Fitting a nanobody to the methyltransferase TrmK

The surface this nanobody covers is a patch of strands, loops and helix edges on TrmK, a tRNA (adenine(22)-N(1))-methyltransferase from Mycoplasmoides. Hydrophobic side chains lie there among polar residues and exposed backbone.

The target sequence: MSKKINFICELIPKIEHNLIIDVGCDHGYLSIKLIENKQSKLVINIDNKKEPLNNAIQNVIRHNYQTQIINILNDGLKNLNQKINFCIPNPNYIVIAGIGTNAIIKILQNDNFSIKETNFILQSEGNINQLKNYLKTNNFEIKNEINKIIKERNFNFILMKKL

The starting nanobody: EVQLVESGGGLVQPGGSLRLSCAASGFTSRIFYMAWFRQAPGKEREFVAESFVFESEPYGASVVGRFTMSRDDSKNTVYLQMNSLRAEDTAVYYCAALVFVGPREVETYWGQGTLVTVSS

All structures and outcomes here come from computational predictions assessed at the interface, not from measurements. Numbering runs sequentially along each chain and follows no antibody scheme. Every swap is in the binder, and each candidate is built on the template, the best design so far.

What happens if we make L98V, F100L and E105P in CDR3? L98 rests on target T67 and I70, F100 lies against target L42, F86 and P89, and the backbone of E105 hydrogen-bonds to target N18.

Result: Predicted binding is greatly reduced. The candidate has no reliable placement on the target, so contacts cannot tell us which swap is responsible.

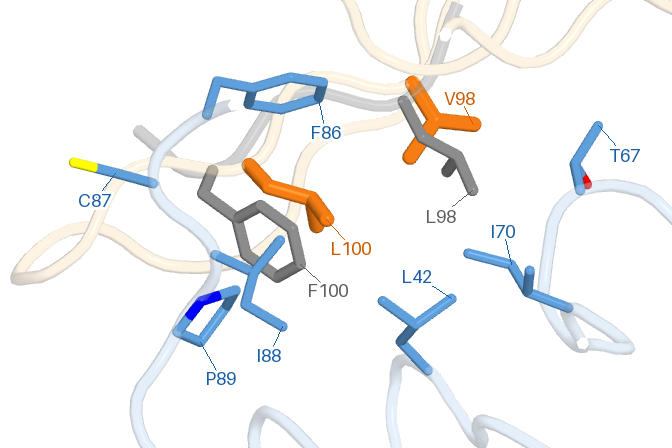
F100L and L98V near target L42, T67, I70 and F86, with old side chains gray, new ones orange and target residues blue. The close-ups each come from a single predicted structure, whose polar contacts are dashed; the text goes by what most predictions agree on, which may be fewer bonds.

What about F100L alone, replacing the ring that meets target L42, F86 and P89?

Result: This is expected to hurt badly, and again no dependable pose emerges. Leucine is hydrophobic too, so the site probably needs phenylalanine's size or flat shape.

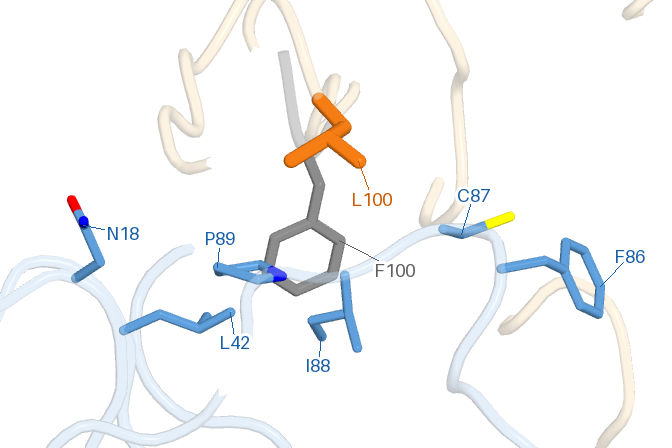
F100L beside target L42, F86 and P89.

How do F52L, L98Y and R104H fare together? F52 touches target I70, L98 touches target T67 and I70, and R104 leans on target N18, bonding to it through its own backbone.

Result: The candidate is predicted to bind far worse and cannot be placed with confidence. Tyrosine may crowd position 98, but no swap is isolated.

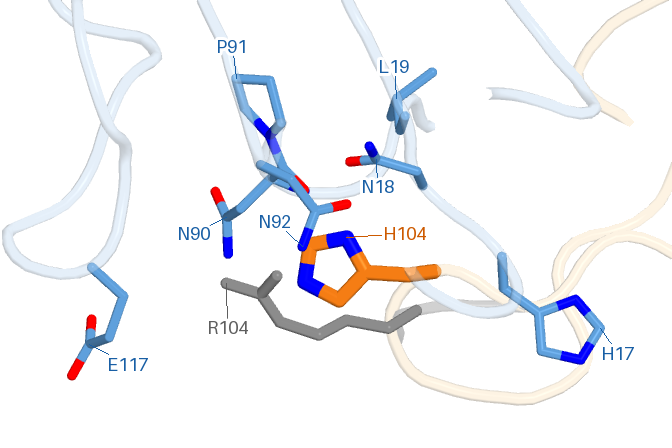
R104H near target N18, N90, P91 and N92.

Suppose we pair L98T with T108V, where both old residues contact target T67 and L98 also reaches I70. What follows?

Result: The modelled interface improves greatly, and this becomes the template. T98 hydrogen-bonds to the backbone of target T67, while V108 keeps the packing on that residue. F100 and R104 gain target L19 and E105 gains target H17, although CDR3 gives up backbone bonds to target N18. A hydroxyl for the backbone and a nonpolar neighbour plausibly suit T67, but neither swap can take sole credit.

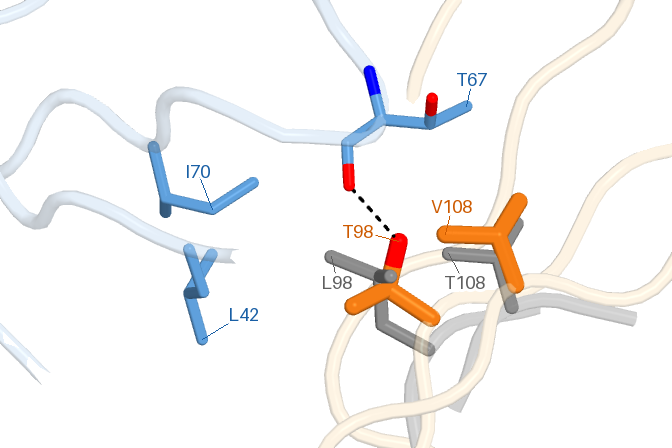
L98T and T108V beside target L42, T67 and I70.

What would you expect from T98S with F100K? T98 bonds to the backbone of target T67, and F100 now sits among target L19, L42, F86 and P89.

Result: Predicted binding falls steeply, leaving no trustworthy pose. Serine retains a hydroxyl, so the likelier cause is lysine's charge in a hydrophobic site.

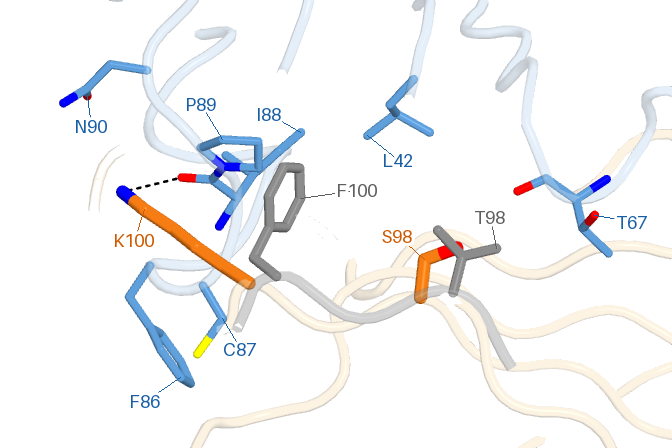
F100K and T98S near target L42, T67, F86 and P89.

And from I31E with F52Y? I31, in CDR1, only grazes target F86, while F52, in CDR2, rests on target I70.

Result: The pair is expected to hurt severely, and the complex cannot be modelled reliably. Either added polar group might be costly beside these nonpolar residues.

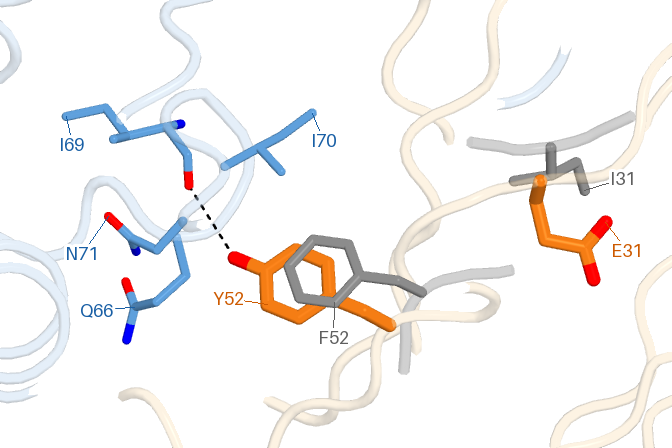
F52Y and I31E, with target Q66, I70 and N71.

What does Y33L do by itself? This CDR1 tyrosine covers target Q66, T67 and I70 and hydrogen-bonds to the Q66 backbone.

Result: The modelled interface deteriorates sharply. L33 keeps target T67 and I70 but loses Q66, and contacts shift elsewhere, with F100 leaving target L19. Tyrosine's reach and hydroxyl probably both matter, and leucine offers neither.

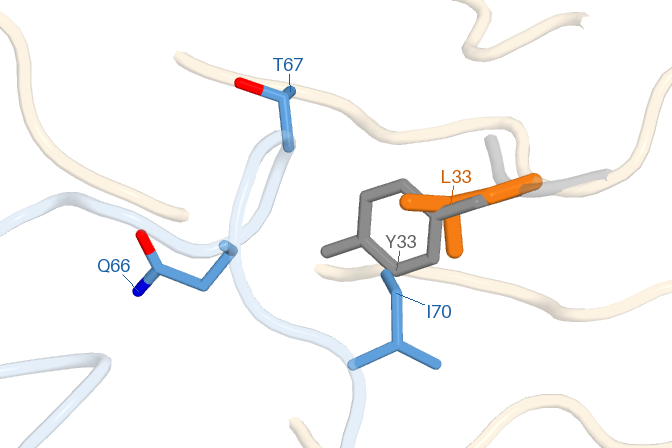
Y33L beside target Q66, T67 and I70.

Where do E105H and V108Q take us, given that E105 lies against target H17 and V108 against target T67?

Result: Predicted binding is essentially unchanged, so the template stays. H105 still meets target H17, Q108 adds hydrogen bonds to the backbone of target K41 and T67, and binder E107 forms a salt bridge with K41. These polar contacts may only repay the cost of displacing water.

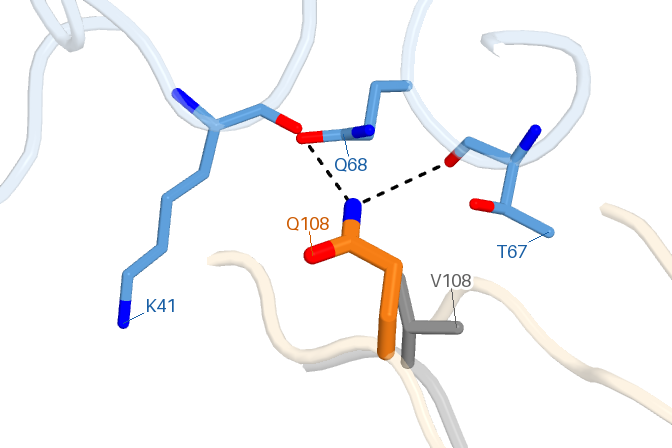
V108Q near target K41, T67 and Q68.

What if F54G removes the CDR2 ring that lies on target I72 and I84?

Result: The candidate is predicted to bind better and becomes the template. G54 has no stable contact, but binder F52 now reaches both isoleucines. Glycine may let the loop settle so that a neighbour covers the same surface.

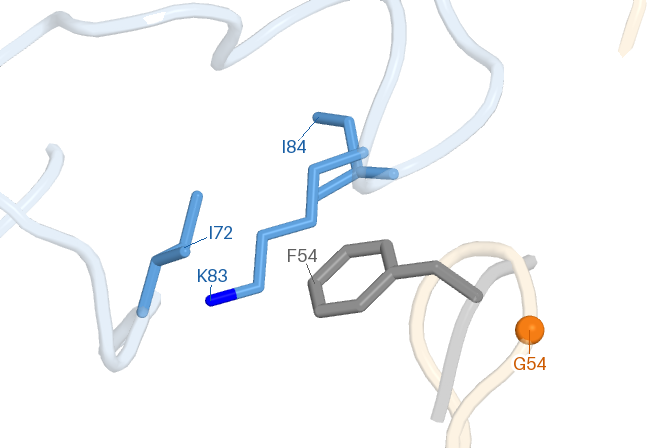
F54G beside target I72, K83 and I84.

How about F52V, E55Q and E105D? F52 now spans target I70, I72 and I84, E55 has no lasting contact, and E105 meets target H17.

Result: Together they are expected to help, and all three are carried forward. V52 keeps only target I70, Q55 brushes target I72, L73 and I84, and D105 skims target N18. Binder F32, Y59 and T98 gain target I72, I57 and L42, respectively. Less bulk and less charge near the isoleucines may allow a closer fit.

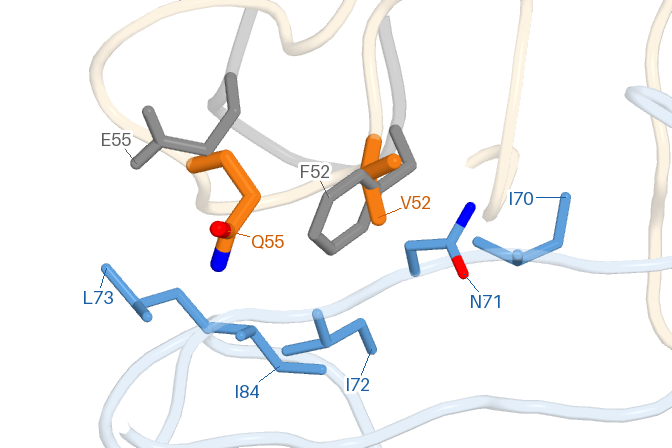
F52V and E55Q near target I70, I72, L73 and I84.

Neither P58 nor P103 in the binder holds a steady contact with the target. What comes of P58T with P103G?

Result: Predicted binding is improved, giving a new template. T58 settles on target I57 as binder Y59 leaves it, and G103 lightly touches target P89. R104 gains target P89 and P91 while losing a backbone bond to N18, and F100 picks up target L19. Removing the rigid prolines may free both loops to follow the surface.

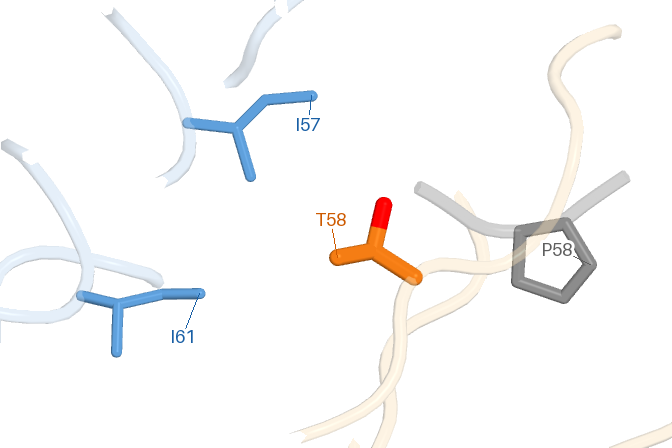
P58T near target I57 and I61, with the old binder overlaid on the new pose.

What do E50Q and G54D bring? E50 makes only glancing contact with target I57 and Q66, as G54 does with target I84.

Result: The modelled interface deteriorates. Both contacts stay faint, with D54 also brushing target K83, while binder R104 loses target N18 and P91. Aspartate may restrict the loop or sit poorly beside isoleucine, though the local contacts explain little.

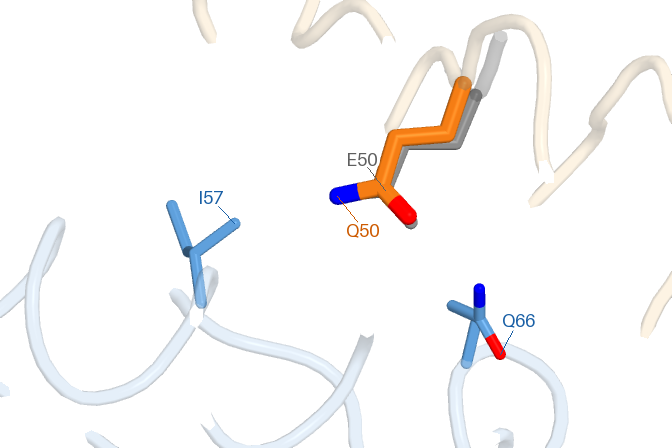
E50Q beside target I57 and Q66.

How would you judge G54H with F100W? G54 skims target I84, and F100 nestles among target L19, L42, F86 and P89.

Result: This candidate is predicted to bind worse. H54 rests on target I84 and N85, and W100 trades target L19 for I88, but binder R30 and R104 lose bonds to the backbone of target I84 and P91, respectively. Either larger side chain may displace its neighbours.

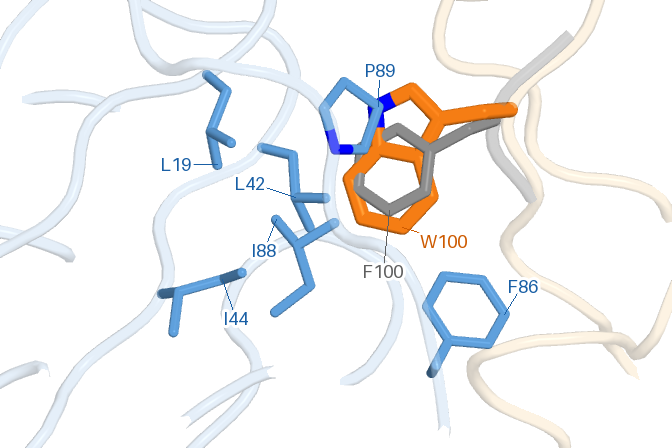
F100W among target L19, L42, F86, I88 and P89.

What changes with R30L and T58V? R30 lies on target F86 and bonds to the backbone of I84 and N85, while T58 touches target I57.

Result: Predicted binding stays about level, and the template is kept. L30 and V58 preserve the packing on target F86 and I57. Arginine's hydrogen bonds disappear, so either they contribute little or valine compensates.

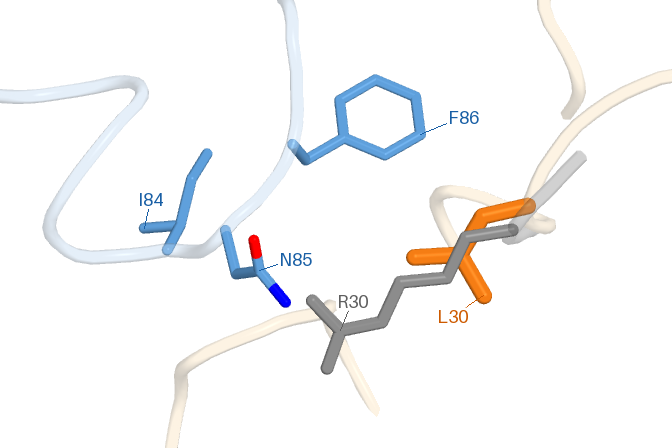
R30L near target I84, N85 and F86.

And F100Y with G103D, where F100 contacts target L19, L42, F86 and P89, and G103 just reaches P89?

Result: The swaps are expected to hurt. Y100 loses target L19, D103 remains peripheral, and binder T98 and R104 shed contacts. A hydroxyl may be unwelcome in the hydrophobic site, or the loop may miss glycine's flexibility.

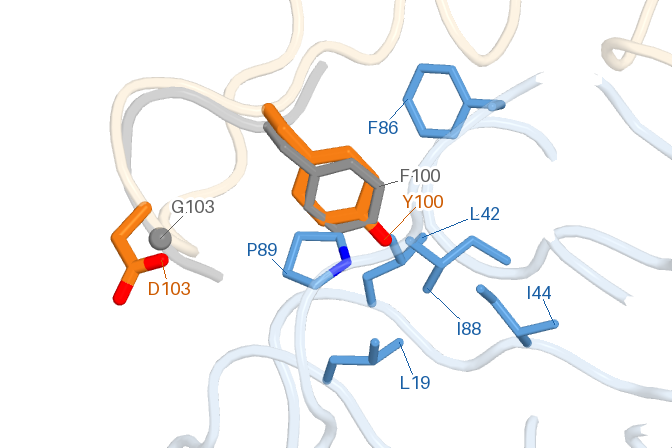
F100Y and G103D near target L19, L42, F86 and P89.

What is your guess for I31L, V52Y and V106S? I31 grazes target F86, V52 sits on target I70, and V106 covers target K41 and L42.

Result: Predicted binding is much reduced. L31 still only grazes, Y52 adds packing and a hydrogen bond to target N71, and S106 bonds through its backbone to target K41 but loses valine's packing. Binder R30 and R104 also lose hydrogen bonds. Bulk at 52 or lost nonpolar cover at 106 could outweigh the gains.

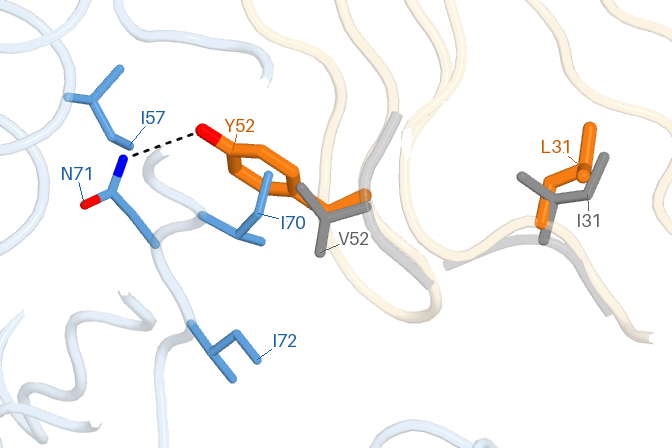
V52Y and I31L, with target I70, N71 and I72.

What follows from G103P with R104N? G103 brushes target P89, while R104 stretches over target N18, P89, P91 and N92 and bonds to the backbone of N90 and P91.

Result: The candidate is predicted to bind about equally well, and the template stands. Both new residues touch the target only lightly, but the backbones of D105 and V106 now bond to target N18. CDR3 seems to have alternative arrangements of similar worth.

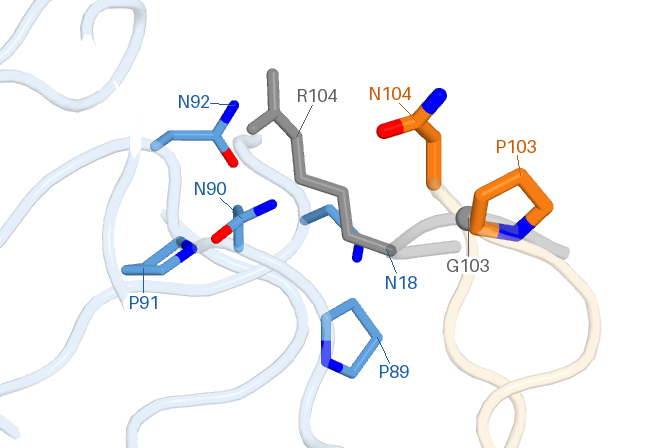
R104N and G103P near target N18, P89, N90 and P91.

How do Q55F and D105T play out? Q55 now rests on target I72 and L73 and bonds to the L73 backbone, whereas D105 hardly meets target N18.

Result: The modelled interface worsens. F55 lies on target I72 and I84 without the L73 bond, T105 meets target H17, and binder R104 shifts from target N18 and P89 to L19. Losing glutamine's amide is a plausible cause, though the CDR3 change may contribute.

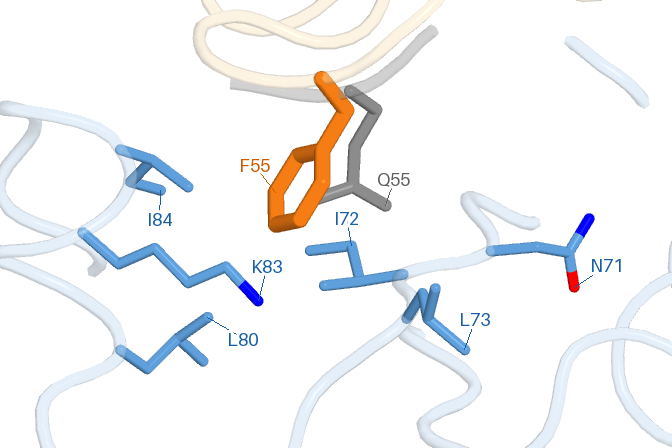
Q55F beside target I72, L73 and I84.

The best design is therefore the template reached with P58T and P103G, which also carries F52V, F54G, E55Q, L98T, E105D and T108V. It is predicted to bind far better than the starting nanobody, and its interface is modelled with confidence.

Its sequence: EVQLVESGGGLVQPGGSLRLSCAASGFTSRIFYMAWFRQAPGKEREFVAESVVGQSETYGASVVGRFTMSRDDSKNTVYLQMNSLRAEDTAVYYCAATVFVGGRDVEVYWGQGTLVTVSS

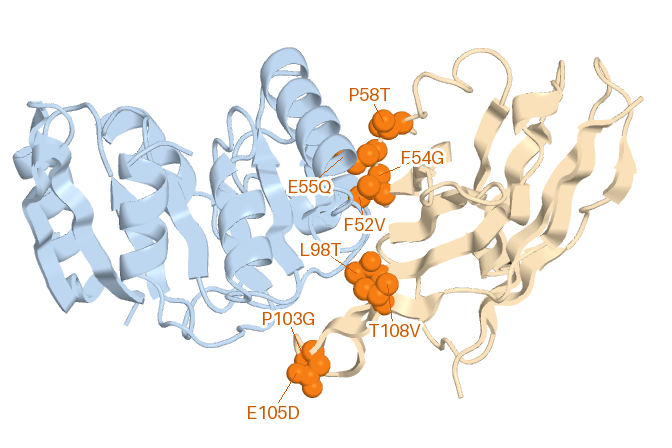
The whole final complex, with the target pale blue, the binder pale orange and side chains that differ from the start as orange spheres.

So what does this target want? The predictions favor phenylalanine at binder position 100, among target L19, L42, F86 and P89, and tyrosine at 33, reaching target Q66. Single swaps support both. Binder F32, F37, F47 and V53 supply further packing, though none is varied here.

Around that core, the predictions favor modest side chains and well-placed bonds to the target backbone. Glycine at 54 is expected to help on its own. The other preferences come from combinations: threonine at 98 bonding to target T67, glutamine at 55 bonding to target L73, valines at 52, 106 and 108, and replacement of the prolines at 58 and 103. Positions 30, 104 and 105 appear more tolerant, and 108 also accepts glutamine.

The predictions argue against leucine at 33 or 100 and, less directly, against charge, a hydroxyl or extra bulk at 100, tyrosine at 52, and larger residues at 54. Added hydrogen bonds alone do not ensure better predicted binding, particularly when hydrophobic packing is lost along the way.